Antibody variants against filamentous hemagglutinin

Target, bacterial filamentous hemagglutinin: MLGANGTKTASKTLWKGKGKERIDVENPNPGQRPGQVHYQDNKNNKYLYDPETKSFPNAPKSVNKMLSDKKFRAAIDKAMTKYLGE

Starting antibody Fv, numbered sequentially along each chain: VH: QVQLQQSGPRLVRPSQTLSLTCAISGDSISSKNARWSWIRQSPSRGLEWLGRTKPPNWEYDDYAVSVKSRITVNPDTSRNQFTLQLNSVTPEDTALYYCARDGGTGGEIRFYFAYWGQGTLVTVSS VL: QSALTQPASVSGSPGQSITISCTGTSSDVGRLGYVSWYQQHPDKAPKVLLYEVNQRPSGVSSRFSGSKSGNTASLTISGLQAEDQADYHCSSLYYPSKFVFGGGTKLTVL

Modelled complex:
Amino acid sequence: MLGANGTKTASKTLWKGKGKERIDVENPNPGQRPGQVHYQDNKNNKYLYDPETKSFPNAPKSVNKMLSDKKFRAAIDKAMTKYLGE
Amino acid sequence: QVQLQQSGPRLVRPSQTLSLTCAISGDSISSKNARWSWIRQSPSRGLEWLGRTKPPNWEYDDYAVSVKSRITVNPDTSRNQFTLQLNSVTPEDTALYYCARDGGTGGEIRFYFAYWGQGTLVTVSS
Amino acid sequence: QSALTQPASVSGSPGQSITISCTGTSSDVGRLGYVSWYQQHPDKAPKVLLYEVNQRPSGVSSRFSGSKSGNTASLTISGLQAEDQADYHCSSLYYPSKFVFGGGTKLTVL
């Protein structure tokens, strides 16, 4: 279960882009409920990060291209390691 | 309150197209992060998720592998409804068909069906 | 692809607790833990009891609880009541965005 070895965390923003763009992590009940990482775009669409594919499988290619940005990738990595215990 | 009201024929001949409609009240088919699904139920297979609408921000349709060659799920934003079309039906498609809203409320990402239509029993028979 | 495995039936007496299992694979139940449970009374649509393993929507009794270990999720109903007699279905997200349901469990309250 994602986040089982992580830190209990309510929704927390780890990266802000232009406008409403952000990356949030949540791990409200480690080991009892799955944690998650998602990206939100400027239209309030949310896309779940999949740690197995290391991508956003339901998202447009433009969202997945953001994973090449250093700050964006660093926020995903922080979410996975610090908050979700990966 | 979100309410889903189904309509469509109850008897369909083999090889024809099964068509059902789900009308939405208390929510919009264009709601962010909501997805609109069809699910069917039969004694032999239980509940089966068939597919969902493709929201404008997704690249592709999402249908169950077992029916992907025969199914289309289309939104109708002007009537706040969505449809199921299942082509080339056989008696094995006889089932109780439900529409359902999947996805979270309040802009959250969740993966469950909080709202269901009343169900339509469709018989595929000569 | 394959239905999740649930026992075909379980039974219990009023006031007892029962547990219904839902076993899948590392591609569904064992993957990210997006497991939900539904109660279905005769001639009614399913009603969600739990999502994300153990989260109760507003209005669902705390007698319904959930857990997950590996590829198996469990629904526990405590303090059984006559109205709990129904069919119970589990479902899981399976990669990347599809759903799979269990075969269903008929609960009889004796």

All structures and binding effects here are computed, reflecting a model's judgment of the interface and not a measurement.

Q: What does heavy-chain K32G+E59D+R110L do?

A: Computed binding goes down sharply. In the parent sequence, Glu59 hydrogen-bonds to the target's Lys61 backbone, Arg110 forms a salt bridge with target Glu26, and Lys32 only grazes the surface. The variant cannot be placed reliably, and no single change can be blamed.

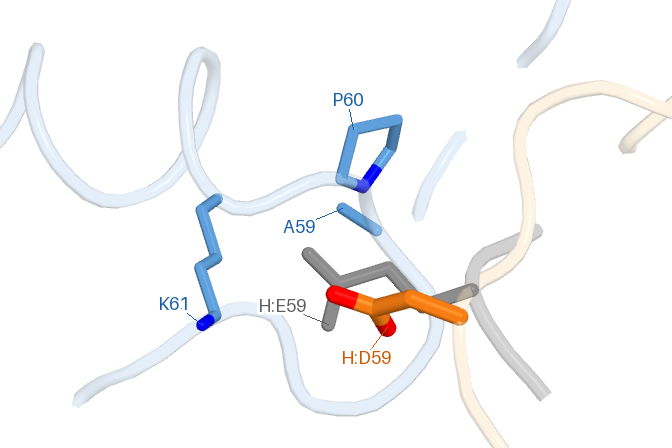
Heavy-chain E59D near target Pro60 and Lys61, with the old side chain gray, the new one orange and the target blue. Throughout, dashed lines are the polar contacts of just the one model drawn; the text follows the consensus of the predictions, so the two can differ.

Q: How does heavy-chain E59Y with light-chain R31I fare?

A: It underperforms badly in silico, with no dependable bound structure. Besides replacing Glu59, it removes CDR-L1 Arg31, which pairs with target Asp50 and Glu52. Uncharged isoleucine cannot form those salt bridges.

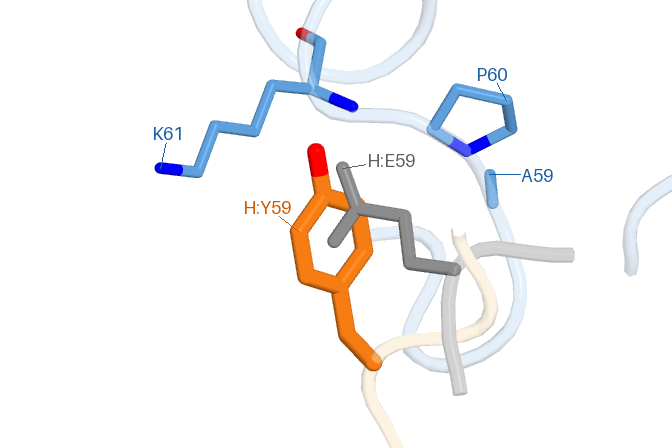
Heavy-chain E59Y, overlaid on the parent pose, near target Pro60 and Lys61.

Q: What about light-chain R31S+Y34K?

A: Predicted binding is reduced, and the pose is uncertain. Arg31's charge is gone again, along with Tyr34, which hydrogen-bonds to target Gln36 and rests against Leu48. Lysine is probably a poor substitute for that ring.

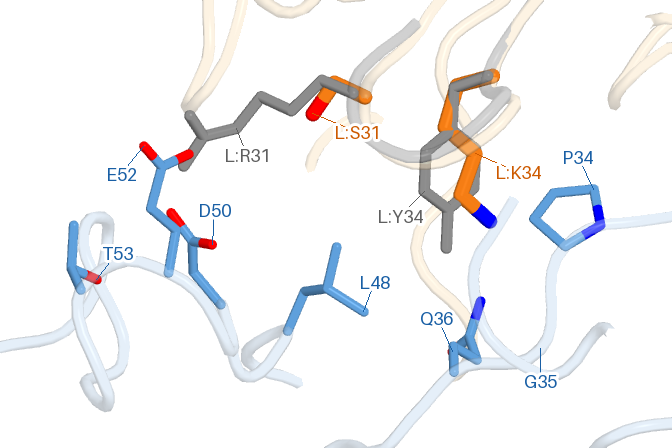
Light-chain R31S+Y34K, overlaid on the parent pose, near target Gln36, Leu48, Asp50 and Glu52.

Q: What follows from heavy-chain I109F with light-chain G33R+E52D?

A: Computed binding falls steeply. In the parent sequence, Ile109 of CDR-H3 nestles among target His38, Lys46, Tyr47 and Leu48, light-chain Gly33 skims target Pro34, and light-chain Glu52 pairs with target Arg33. Added bulk or a shorter acid could disturb these sites, but there is no trustworthy structure to check.

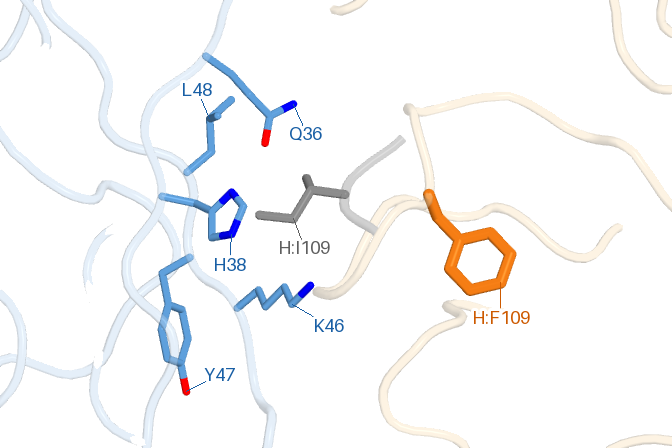
Heavy-chain I109F, overlaid on the parent pose, near target His38, Lys46, Tyr47 and Leu48.

Q: What does heavy-chain N33T do alone?

A: Predicted binding is reduced. Asn33 in CDR-H1 hydrogen-bonds to the backbone of target Asn44 and Lys46, whereas threonine holds no lasting contact. Its shorter, branched side chain probably cannot reach that strand.

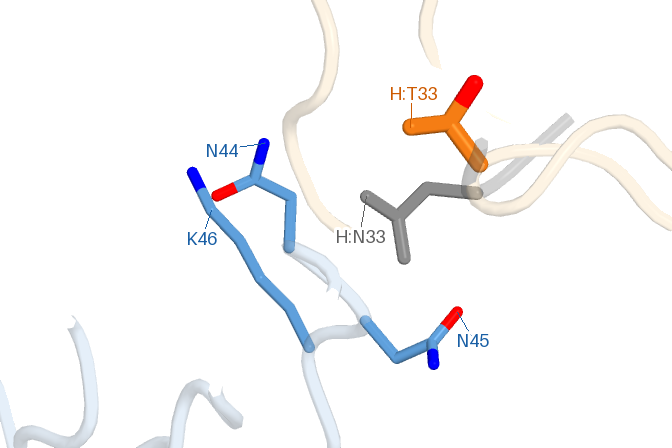
Heavy-chain N33T beside target Asn44, Asn45 and Lys46.

Q: How does heavy-chain N57S with light-chain G33L+S97G compare?

A: It underperforms by a wide margin in silico. Asn57 and Gly33 make only glancing contacts in the parent sequence, while Ser97 hydrogen-bonds to target Asn58. Losing that hydroxyl or crowding the glycine site may matter, though the variant's placement is too uncertain to tell.

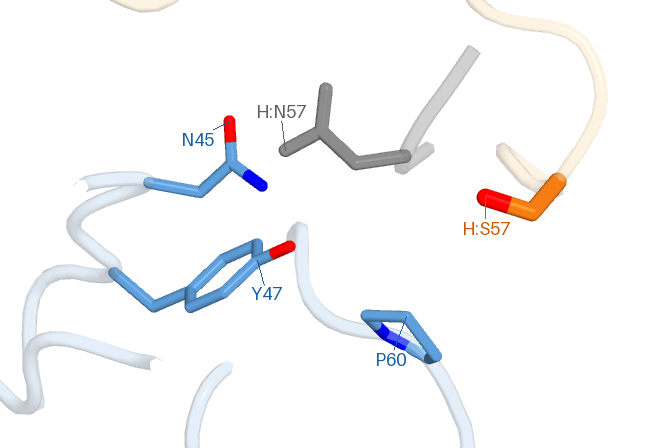
Heavy-chain N57S, overlaid on the parent pose, near target Asn45, Tyr47 and Pro60.

Q: What happens with heavy-chain R110G and light-chain Y95W?

A: Computed binding goes down. In CDR-L3, Trp95 trades tyrosine's contact with target Thr53 for a hydrogen bond to Asp50. That apparently fails to offset the loss of Arg110's salt bridge and of two CDR-L1 contacts, with target Pro51 and Gln36.

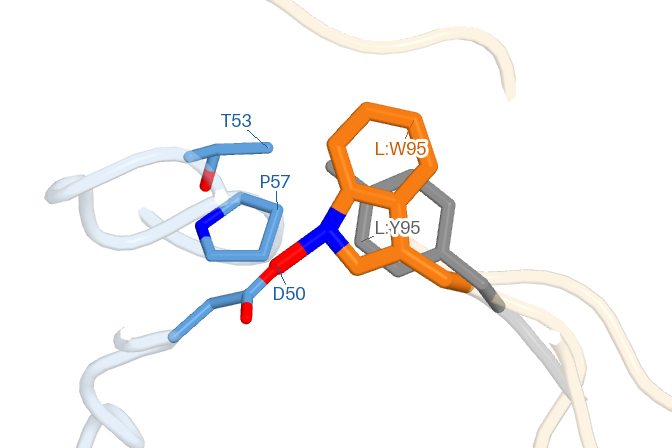
Light-chain Y95W near target Asp50, Thr53 and Pro57.

Q: And heavy-chain N33Q+W58V with light-chain Y95N?

A: Predicted binding is essentially unchanged. All three positions lose most or all of their contact, including Trp58's packing against target Asn58. Heavy-chain Arg52 gains a hydrogen bond to that asparagine, but other bonds vanish, so the contacts do not explain the tie.

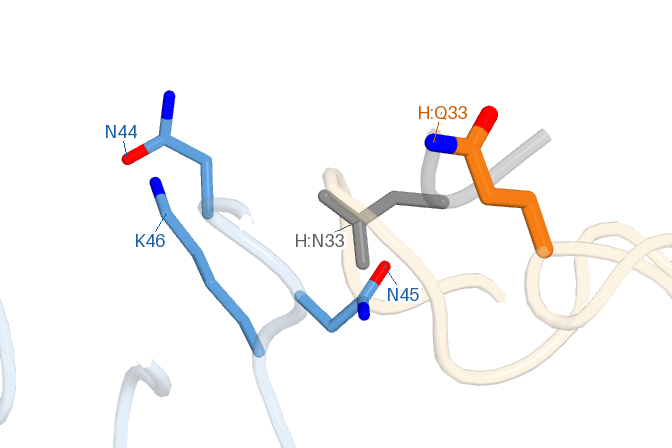
Heavy-chain N33Q beside target Asn44, Asn45 and Lys46.

Q: What is the effect of heavy-chain I109D with light-chain N54Q+Y95I?

A: The variant underperforms in silico. Gln54 keeps the hydrogen bond to the target's Gln32 backbone, but Asp109 and Ile95 disengage, and heavy-chain Asn33 loses its hydrogen bonds. A short, charged side chain plausibly fits poorly beside target Tyr47 and Leu48.

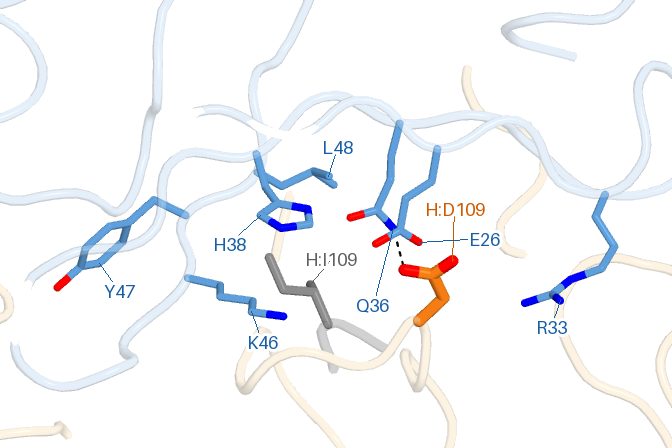
Heavy-chain I109D near target Gln36, His38, Lys46, Tyr47 and Leu48.

Q: How does heavy-chain W58S+E59D+I109E do?

A: Predicted binding is reduced. Ser58 and Asp59 only brush target Asn58 and Lys61, and Glu109 finds no stable partner. A new salt bridge from heavy-chain Glu108 to target Lys46 seems insufficient to compensate.

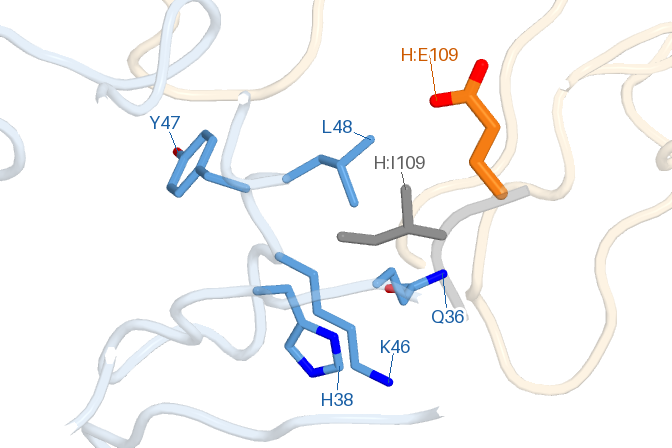
Heavy-chain I109E near target Gln36, His38, Lys46, Tyr47 and Leu48.

Q: What about heavy-chain W58S+I109E, leaving Glu59 in place?

A: Computed binding again goes down. Here Glu109 hydrogen-bonds to target Asn58 and the Leu48 backbone, so a longer polar side chain can reach this site. However, Ser58 offers little of tryptophan's surface, and heavy-chain Arg110 loses its salt bridge.

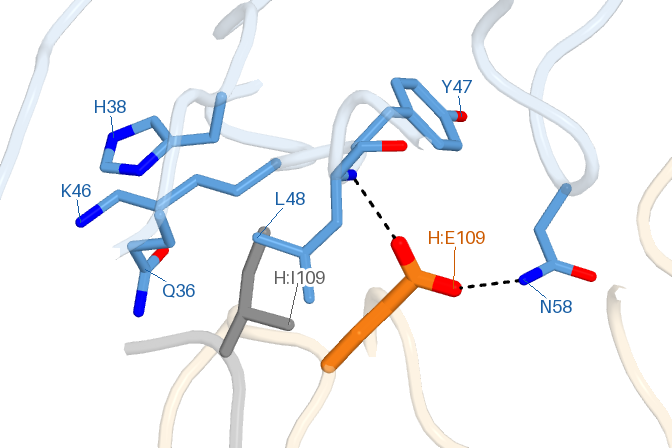
Heavy-chain I109E near target Tyr47, Leu48 and Asn58.

Q: What does heavy-chain N57D do alone?

A: Predicted binding is improved, and this variant becomes the parent sequence. Where Asn57 hardly met the target, Asp57 lies against target Pro60 and forms a backbone-to-backbone hydrogen bond with Lys61. Heavy-chain Arg52 and Trp58 gain contacts too, although light-chain Tyr34 and Ser97 lose hydrogen bonds. The negative charge may help draw CDR-H2 toward the lysine, but no salt bridge appears.

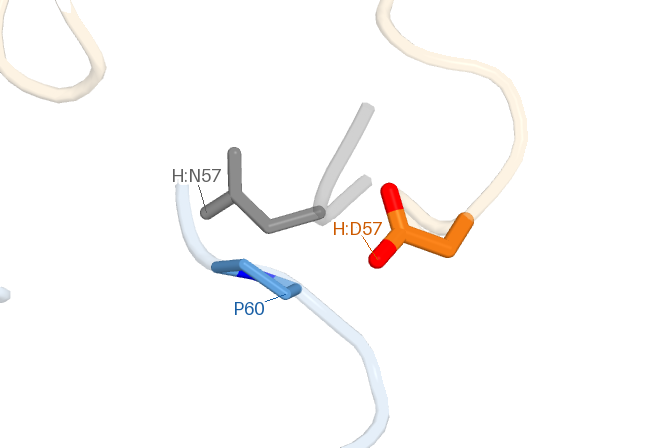
Heavy-chain N57D beside target Pro60, with the previous binder overlaid on the new pose.

Q: How does heavy-chain Y60N compare with this parent sequence?

A: It underperforms in silico. Tyr60 leans on target Pro57, which asparagine scarcely reaches, and Asp57's backbone bond to target Lys61 disappears. Aromatic rings pack well against proline, so the tyrosine may steady the whole loop.

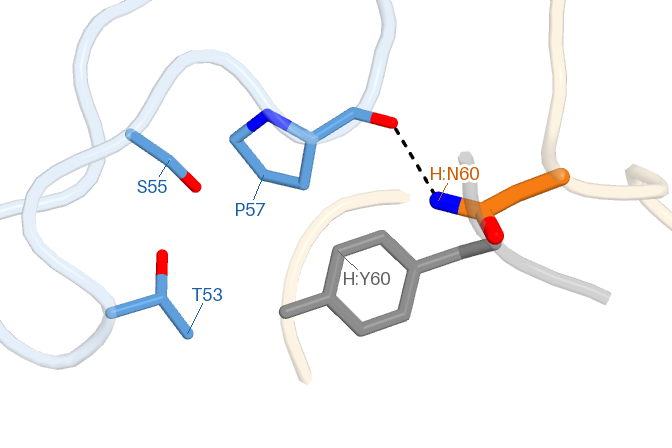
Heavy-chain Y60N near target Thr53, Ser55 and Pro57.

Q: And heavy-chain W58S by itself?

A: Computed binding goes down. Trp58 spans target Asn58, Ala59 and Pro60. Serine leaves this stretch largely uncovered, and Asp57's backbone bond is again lost. Nonpolar packing probably helps here, although the earlier tie involving valine suggests that tryptophan is not always required.

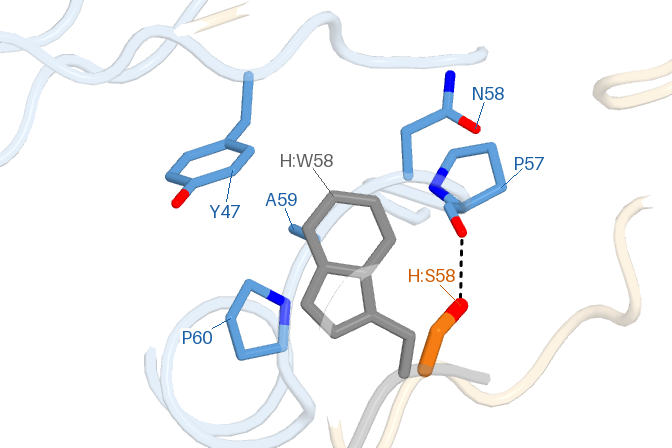
Heavy-chain W58S near target Pro57, Asn58, Ala59 and Pro60.

Q: What comes of light-chain E52W+V53Q+Q55E?

A: This variant outperforms in silico and becomes the parent sequence. In CDR-L2, Trp52 gives up glutamate's salt bridge but lies against target Arg33 and Gln36. Glu55 keeps contact with that arginine without the former hydrogen bond, and Gln53 meets target Met1. An aromatic face and a nearby acid may both suit arginine, but their contributions cannot be separated.

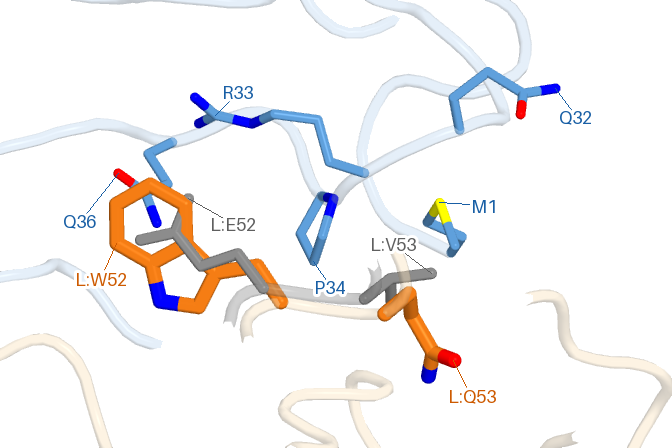
Light-chain E52W+V53Q near target Met1, Arg33, Pro34 and Gln36.

Q: How does heavy-chain W58S with light-chain R31Q fare?

A: Predicted binding is greatly reduced, and no reliable complex emerges. The variant removes both the tryptophan's broad surface and the charge facing target Asp50 and Glu52. The drop exceeds that for W58S alone, hinting that Arg31 matters, though the parent sequences differ.

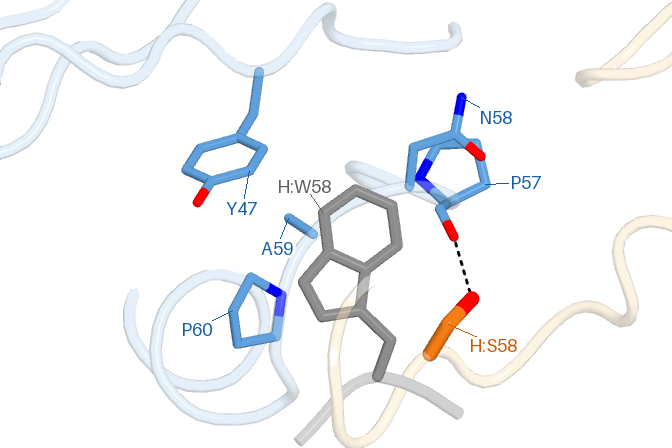
Heavy-chain W58S near target Tyr47, Asn58, Ala59 and Pro60.

Q: What happens with heavy-chain I109Q and light-chain Q53V?

A: Computed binding goes up, and both changes are kept. In this parent sequence, Ile109 sits only loosely against the target. Gln109 packs against target Tyr47 and Leu48 and hydrogen-bonds to the Leu48 and Asn58 backbones, while the restored Val53 still touches target Met1. Glutamine plausibly supplies glutamate's reach without burying a charge, although neither change is tested alone.

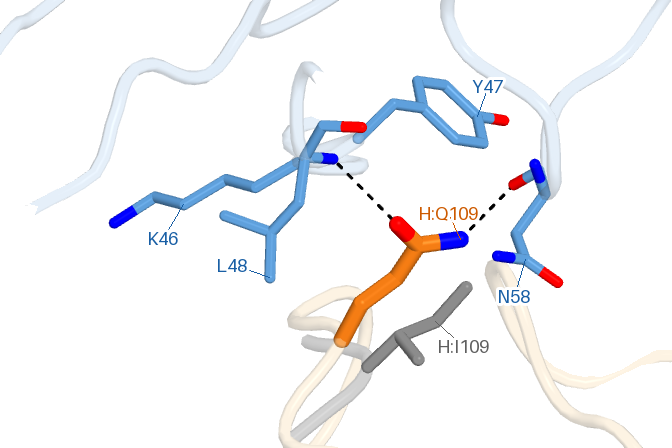
Heavy-chain I109Q near target Lys46, Tyr47, Leu48 and Asn58.

The best design overall carries heavy-chain N57D+I109Q and light-chain E52W+Q55E, and it far outperforms the starting antibody in silico.

Its sequence: VH: QVQLQQSGPRLVRPSQTLSLTCAISGDSISSKNARWSWIRQSPSRGLEWLGRTKPPDWEYDDYAVSVKSRITVNPDTSRNQFTLQLNSVTPEDTALYYCARDGGTGGEQRFYFAYWGQGTLVTVSS VL: QSALTQPASVSGSPGQSITISCTGTSSDVGRLGYVSWYQQHPDKAPKVLLYWVNERPSGVSSRFSGSKSGNTASLTISGLQAEDQADYHCSSLYYPSKFVFGGGTKLTVL

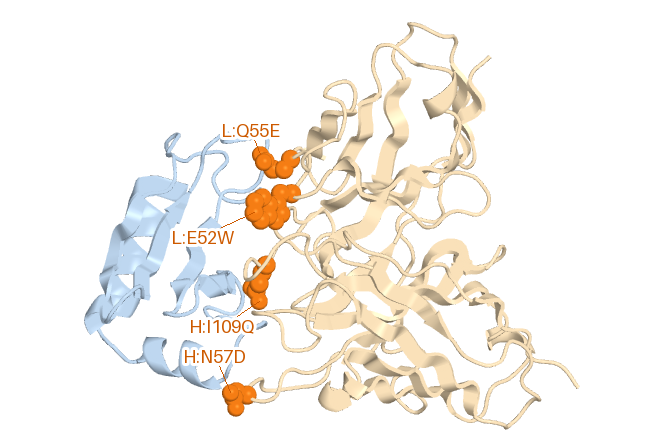
The final complex, with the target pale blue, the binder pale orange and side chains that differ from the start as orange spheres.

Against this target, the predictions favor a heavy chain that follows the target's Pro57 to Lys61 stretch closely, using Asp57, aromatic side chains at 58 and 60, and probably Glu59. Along the target's Asn44 to Leu48 strand, they favor neutral amides that reach the backbone, namely heavy-chain Asn33 and Gln109. In the light chain, they favor positive Arg31 opposite target Asp50 and Glu52, and aromatic Trp52 with acidic Glu55 around target Arg33.

The predictions disfavor threonine at heavy-chain 33 and small polar residues at heavy-chain 58 or 60, each tested alone. With less certainty, because the changes come in combinations, they also disfavor acids or phenylalanine at heavy-chain 109, replacing heavy-chain Arg110 or light-chain Arg31, and adding bulk at light-chain Gly33.